Student: The target is a histidine kinase/HSP90-like ATPase domain-containing protein from Planctomycetota.

Target sequence: MSHHWIDPKACQSLAILVETVSCALLTQHSSPICVEVDVEPELPVPGDGEKIADLVRNMVGQAIEHMGSKGGELMITAVDSATGVELEIADSGPALEERHTTIPFAAAALGAKVRWQNCPQGGVAATVAFRPQAGASRMAA

Starting nanobody: DVQLQASGGGSVQAGGSLRLSCVASQNLKYFAVAGWYRQVPGSQRERVALILIRVSEYAGSVEGRFTISRDNAKNSIYLQMNNLKPEDSAVYYCRADRKYEYWGQGTQVTVSS

Folding the sequences together gives this model.
Amino acid sequence: MSHHWIDPKACQSLAILVETVSCALLTQHSSPICVEVDVEPELPVPGDGEKIADLVRNMVGQAIEHMGSKGGELMITAVDSATGVELEIADSGPALEERHTTIPFAAAALGAKVRWQNCPQGGVAATVAFRPQAGASRMAA
Amino acid sequence: DVQLQASGGGSVQAGGSLRLSCVASQNLKYFAVAGWYRQVPGSQRERVALILIRVSEYAGSVEGRFTISRDNAKNSIYLQMNNLKPEDSAVYYCRADRKYEYWGQGTQVTVSS
Repeated sequence: MSHHWIDPKACQSLAILVETVSCALLTQHSSPICVEVDVEPELPVPGDGEKIADLVRNMVGQAIEHMGSKGGELMITAVDSATGVELEIADSGPALEERHTTIPFAAAALGAKVRWQNCPQGGVAATVAFRPQAGASRMAA
Repeated sequence: DVQLQASGGGSVQAGGSLRLSCVASQNLKYFAVAGWYRQVPGSQRERVALILIRVSEYAGSVEGRFTISRDNAKNSIYLQMNNLKPEDSAVYYCRADRKYEYWGQGTQVTVSS
């Protein structure tokens, strides 16, 4: 609670939003997790900031819980693809068959699609595909 | 547990620069939040600068003059302080957070007119 240093709903940068939400969650846990974020600083938040912050909080929270007390590695990336922004949250925890995943309510509210896949080298990647934003040229097909 | 050792304080004339260092005894990479705080006797300790993974934030009074950085491979947190003013005089404390907050012992910065 006392770890709010940047208001995620006021962020225009997806990178800042992701870092702020993820780091706030990490300070609530003692798990030894090394986090990397590879999101372009200029990439805009792809929709309602409050809903996207809720989505990221839920998805990163699930990843942290599945890694458990042993911790591990958390990698968060985003790309601006032909169909919209895709956010990937990859953790080094148990295989998908050993976990229970839940699609956050915020994903439906955003019209975003969520999927999970096992990583070839171990761990699980969650991908969030956001709807293209208004005025995007790739939508005009 | 982690131990934080702050250093680099000293006396400097107004307009000068100092670089503070804070060395963690282990595994700074697992601490998602790090920062520098300062305290003048009789006042509350106040946040000066904060660094997450790549994102930094500063108190308004130091923005543009101070730069925080971290080097996880060296278990170190830095504060570059430029264009120092007498009102920057304080004991500076580094901090690193995981579930618990850990503090350095402080380093004195004195800026004379």

Tutor: All structures and outcomes here are model predictions, untested by experiment.

Student: Numbering straight along each chain, the first round changes the nanobody's CDR1 and CDR2 with Y30M+L52M. What happens?

Tutor: Computed binding goes down sharply. Met30 keeps Tyr30's contacts with target Pro32, Ile33 and Cys34. Leu52 lies against target Trp5, Glu19 and Cys23, whereas Met52 keeps only Cys23 and adds His4. That suggests a poorer fit at 52, though either change could be responsible.

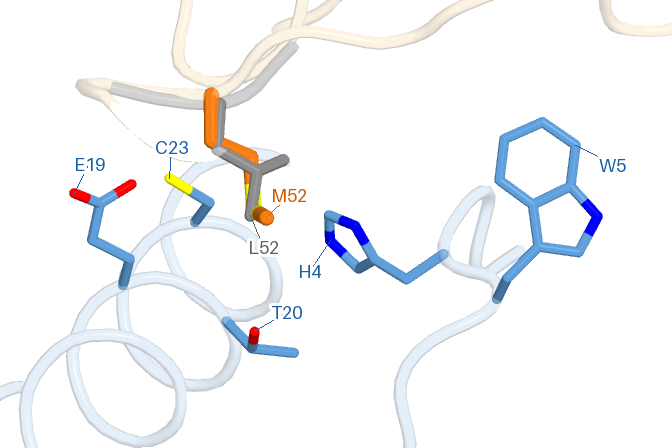
L52M beside target His4, Trp5, Glu19, Thr20 and Cys23, with the old side chain gray, the new one orange and target residues blue. These views use one predicted model apiece and draw its polar contacts as dashes; only those that persist from model to model count as bonds in the text.

Student: And L52V alone?

Tutor: The modelled interaction gets much weaker, and the nanobody has no reliable placement. Valine is a carbon shorter than leucine, so it may fail to span the space between target Trp5 and the helix bearing Glu19 and Cys23.

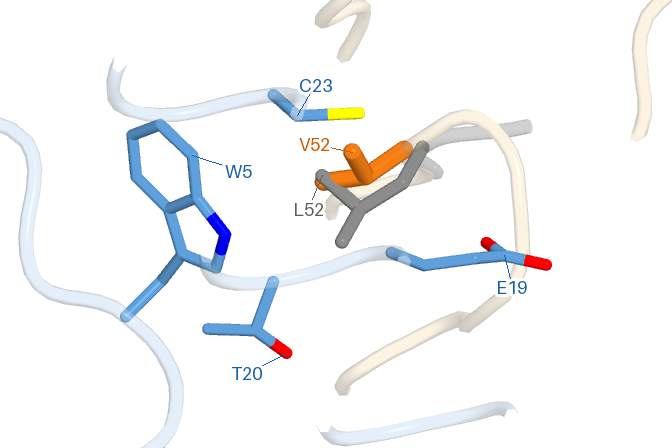
L52V laid onto the earlier pose, with target Trp5, Glu19, Thr20 and Cys23.

Student: What about I53T+R98I, in CDR2 and CDR3?

Tutor: That variant is far less likely to bind, by the model, which finds no convincing pose. In the working design, Ile53 nestles against target Glu19, Cys23 and Val35, and Arg98 hydrogen-bonds to the backbone of target Ser30. Threonine offers less nonpolar surface and isoleucine's side chain cannot donate that bond, so both are suspects.

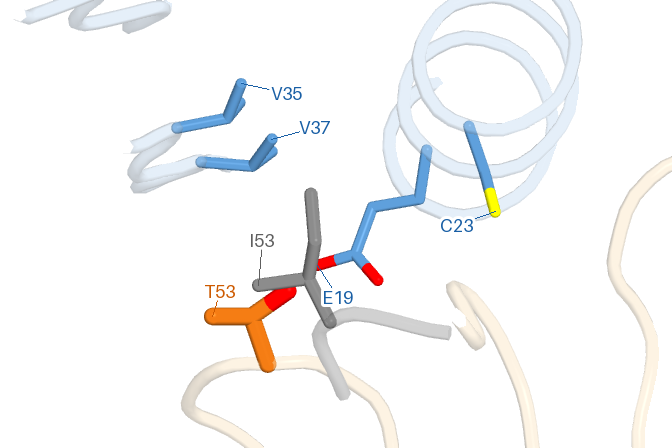
I53T with target Glu19, Cys23, Val35 and Val37.

Student: How does Y30W fare?

Tutor: Predicted binding falls steeply. Trp30 still meets target Pro32 and Ile33 but loses Cys34. Elsewhere, the nanobody's Val33 leaves target Thr27, and Leu52 leaves target Trp5. The larger ring probably sits awkwardly against this strand and disturbs other contacts.

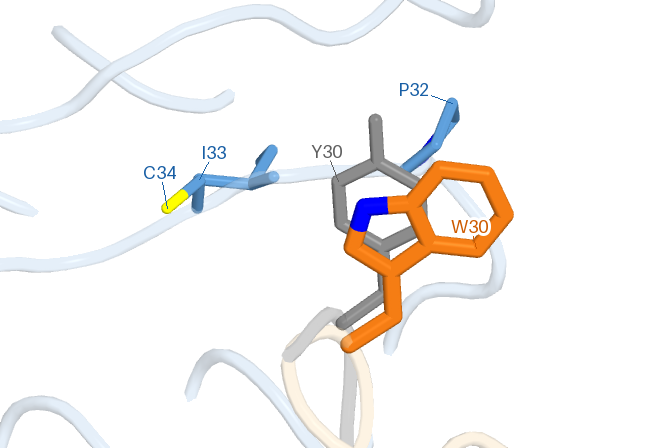
Y30W with target Pro32, Ile33 and Cys34.

Student: Next is L50R+L52M, both in CDR2.

Tutor: The modelled interaction gets weaker. Arg50 rests on target Trp5, as leucine does, but Met52 and the nanobody's Val33 both lose that ring, and new contacts elsewhere apparently don't compensate. Both methionine variants let go of Trp5 at 52, hinting that leucine's branched shape matters, though neither isolates it.

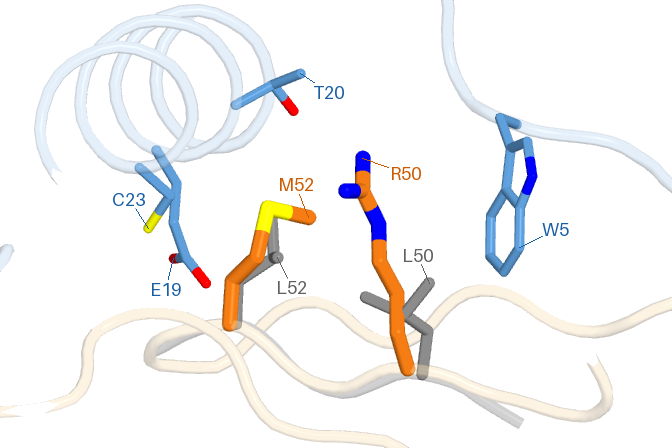
L52M and L50R with target Trp5, Glu19, Thr20 and Cys23.

Student: What does R95I do, at the start of CDR3?

Tutor: Computed binding goes up, and this becomes the working design. Arginine and isoleucine alike only graze target His3. The gains come further along the loop: Asp97 meets target Thr27, Arg98 settles against target Ser30, and Lys99 forms a backbone-to-backbone hydrogen bond with Thr27. Isoleucine favors an extended backbone, so it may help by positioning CDR3.

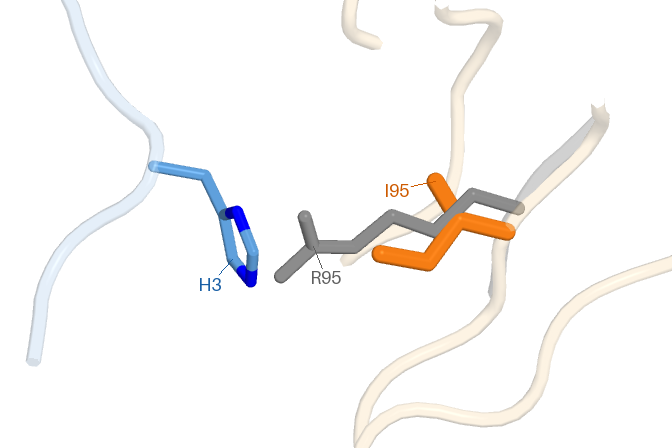
R95I near target His3.

Student: From there, V55E+I95T?

Tutor: Binding becomes much less likely, by the model, and no dependable pose emerges. Val55 in CDR2 normally lies against target Ile16 and Glu19, so glutamate would bring a negative charge beside a nonpolar residue and another acid. Thr95 also replaces the helpful isoleucine, so the blame can't be divided.

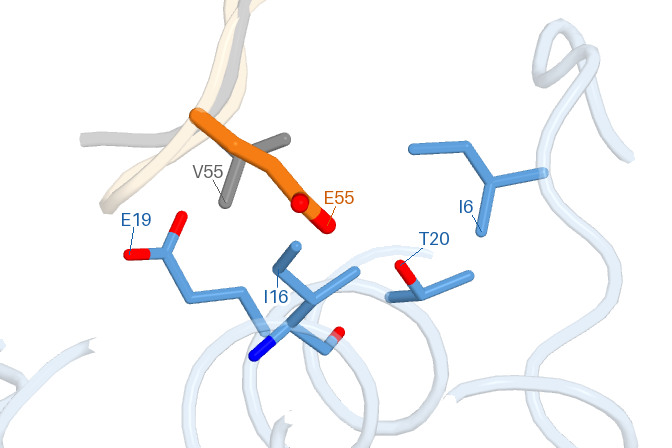
V55E laid onto the earlier pose, with target Ile6, Ile16, Glu19 and Thr20.

Student: And R54D+R98T, in CDR2 and CDR3?

Tutor: There is a large drop in computed binding. Arg54 makes a salt bridge with target Glu19 and a hydrogen bond to the backbone of target Val39. Asp54 keeps only the bond from its own backbone to Glu19, and puts like charges together. Thr98 gives up target Ser30 and Pro32. The nanobody shifts, and its Lys29 and Tyr30 lose contacts around the target's strand. Charge repulsion and the lost CDR3 anchor may both contribute.

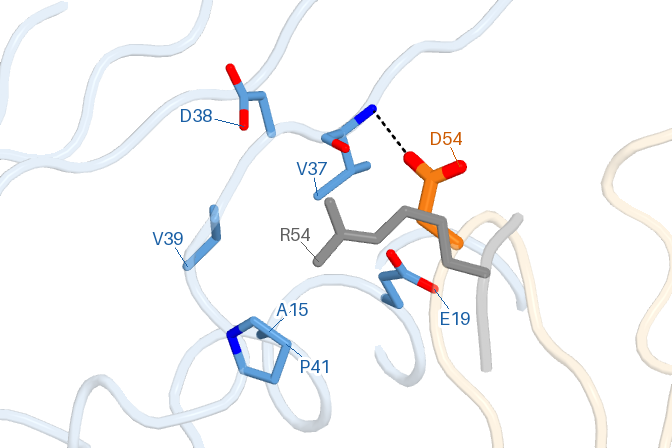
R54D with target Ala15, Glu19, Val37, Asp38, Val39 and Pro41.

Student: What comes of K29R+R98F, in CDR1 and CDR3?

Tutor: The modelled interaction weakens. Arg29 trades lysine's contact with target Cys34 for a hydrogen bond to the backbone of target His29, while Phe98 finds no lasting partner. The pose moves: the nanobody's Phe31 reaches target Leu26, Thr27 and Val35, but Tyr30 loses all its contacts. Every replacement of Arg98 so far accompanies a shifted or uncertain pose, suggesting an anchoring role, although each comes with another change.

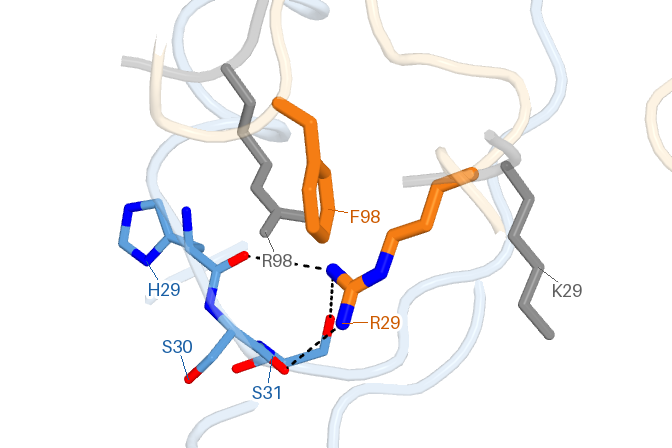
R98F and K29R, with the old binder laid onto the new pose, near target His29, Ser30 and Ser31.

Student: How about Y58F+E101K, in CDR2 and CDR3?

Tutor: The modelled interaction gets stronger, and both changes join the working design. Tyr58 only brushes target Trp5, and Glu101 hydrogen-bonds to target His3, yet neither replacement touches the target steadily. The nanobody's Tyr37 and Asp97 also lose bonds to His3, and Arg54 its bond to target Val39. Meanwhile, Leu52 and Val55 gain target Thr20, and Ile53 gains target Glu36. Perhaps CDR2 seats more closely, but neither change can take the credit alone.

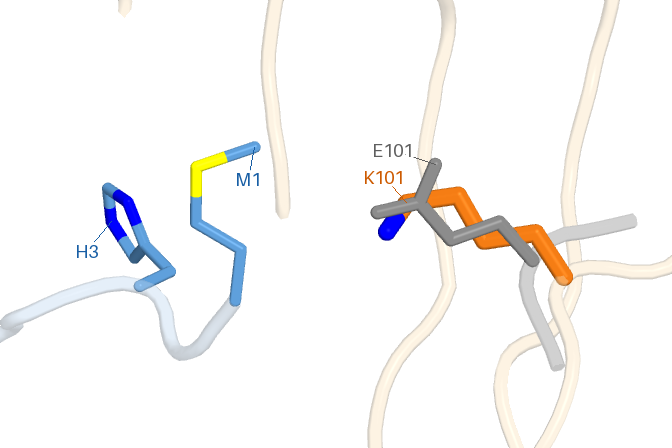
E101K near target Met1 and His3.

Student: Then E57L, in CDR2?

Tutor: Computed binding is about level, so Glu57 stays. Leucine keeps the contact with target Trp5 but cannot make glutamate's hydrogen bond to target His3. Arg54 regains its bond to target Val39 while a few packing contacts disappear. That His3 bond seems dispensable.

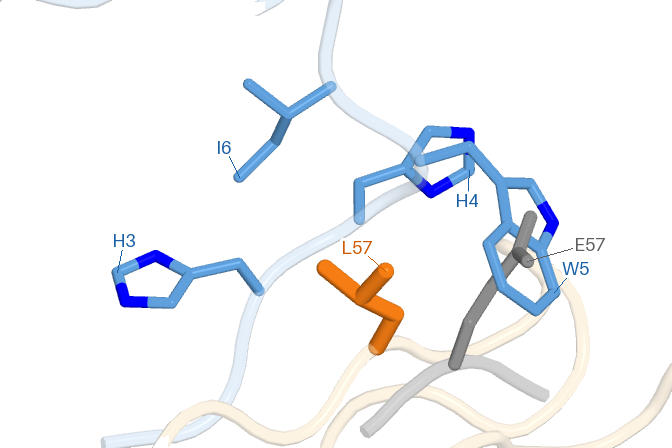
E57L with target His3, His4, Trp5 and Ile6.

Student: What follows from K29T, in CDR1?

Tutor: The model makes this one far less likely to bind. Lys29 lies against target Cys34, whereas threonine only skims that strand. In CDR2, Leu50, Leu52 and Ile53 lose target His3, Trp5 and Glu36 respectively, though new contacts appear elsewhere. Lysine's long, flexible chain may provide reach that threonine lacks.

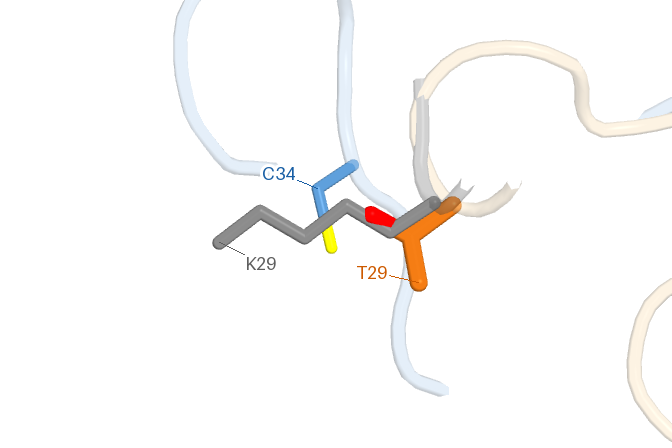
K29T beside target Cys34.

Student: And V33L+D97T, in CDR1 and CDR3?

Tutor: Computed binding goes down. The nanobody's Val33 touches target Trp5, Cys23 and Thr27, but the larger leucine keeps only Thr27. Thr97 meets Thr27 just as aspartate does. CDR2 also loses its contacts with target Thr20 and Glu36. A poor fit at 33 is the more visible explanation, but it isn't isolated.

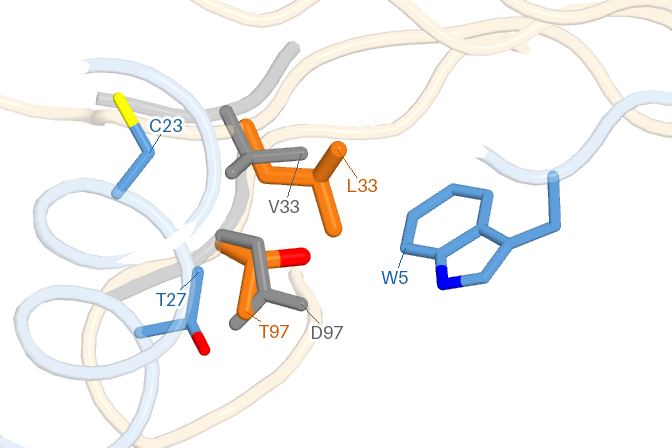
V33L and D97T with target Trp5, Cys23 and Thr27.

Student: What about D97E by itself?

Tutor: The modelled interaction is essentially unchanged, and Asp97 stays. Glutamate keeps the charge and the contact with target Thr27. The nanobody's Val33 loses target Cys23, and Lys99 loses its backbone bond to Thr27, so neither contact appears essential.

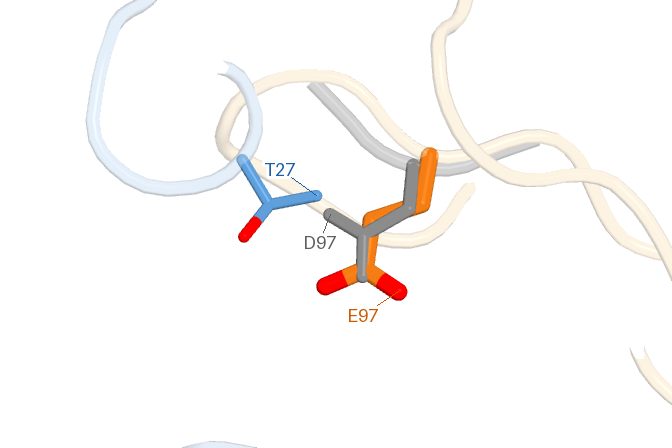
D97E beside target Thr27.

Student: And L50P+D97N?

Tutor: Predicted binding drops heavily, with no trustworthy pose. Leu50 ordinarily covers target His3 and Trp5. Proline restricts the backbone and lacks an amide hydrogen, so it could distort the start of CDR2. Asparagine resembles the Asp97 that touches target Thr27 and looks the milder change, though its share is unknown.

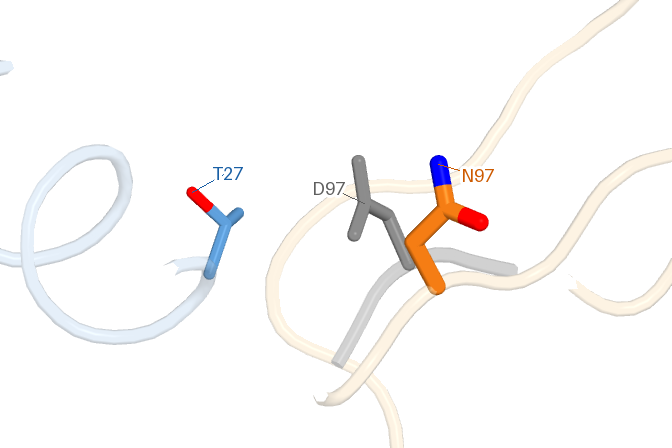
D97N laid onto the earlier pose, beside target Thr27.

Student: Which design comes out best overall?

Tutor: The one carrying R95I+Y58F+E101K. Its computed binding is far stronger than the starting nanobody's, and its interface is predicted with confidence.

Final sequence: DVQLQASGGGSVQAGGSLRLSCVASQNLKYFAVAGWYRQVPGSQRERVALILIRVSEFAGSVEGRFTISRDNAKNSIYLQMNNLKPEDSAVYYCIADRKYKYWGQGTQVTVSS

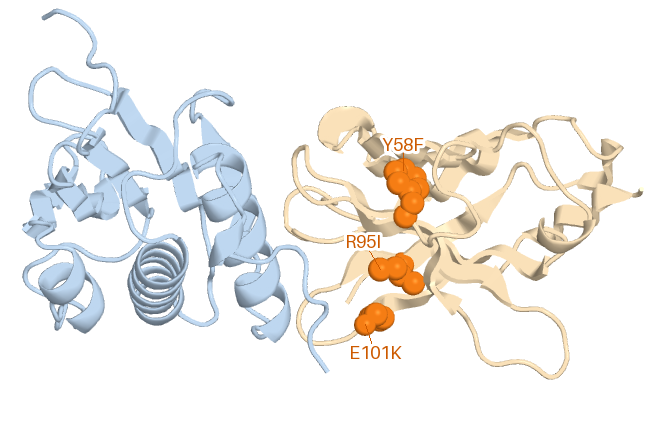
The final complex, with the target pale blue, the binder pale orange and side chains that differ from the start as orange spheres.

Student: So what does this target want from a binder?

Tutor: The predictions favor branched, nonpolar side chains of the right size against target Trp5 and the helix from Ile16 to Thr27. The nanobody supplies these with Val33, Leu50, Leu52, Ile53 and Val55, and the evidence is most direct for Leu52. The backbones of its residues 53 to 55 hydrogen-bond to target Glu19, where Arg54 is a better apparent neighbor than an acid.

Around target Pro32 to Cys34, they favor the nanobody's long Lys29 and its Tyr30 ring, with Arg98 nearby bonding to the backbone of target Ser30. The improvements come from the margins, probably indirectly: Ile95, and Phe58 together with Lys101. There is some latitude too, since position 57 accepts leucine and 97 accepts glutamate.

The predictions argue against shortening the nanobody's side chains at 29 or 52, or enlarging the ring at 30. Less certainly, because these changes come in pairs, they discourage acids near target Glu19, leucine at 33, proline at 50, methionine at 52, threonine at 53 and giving up Arg98.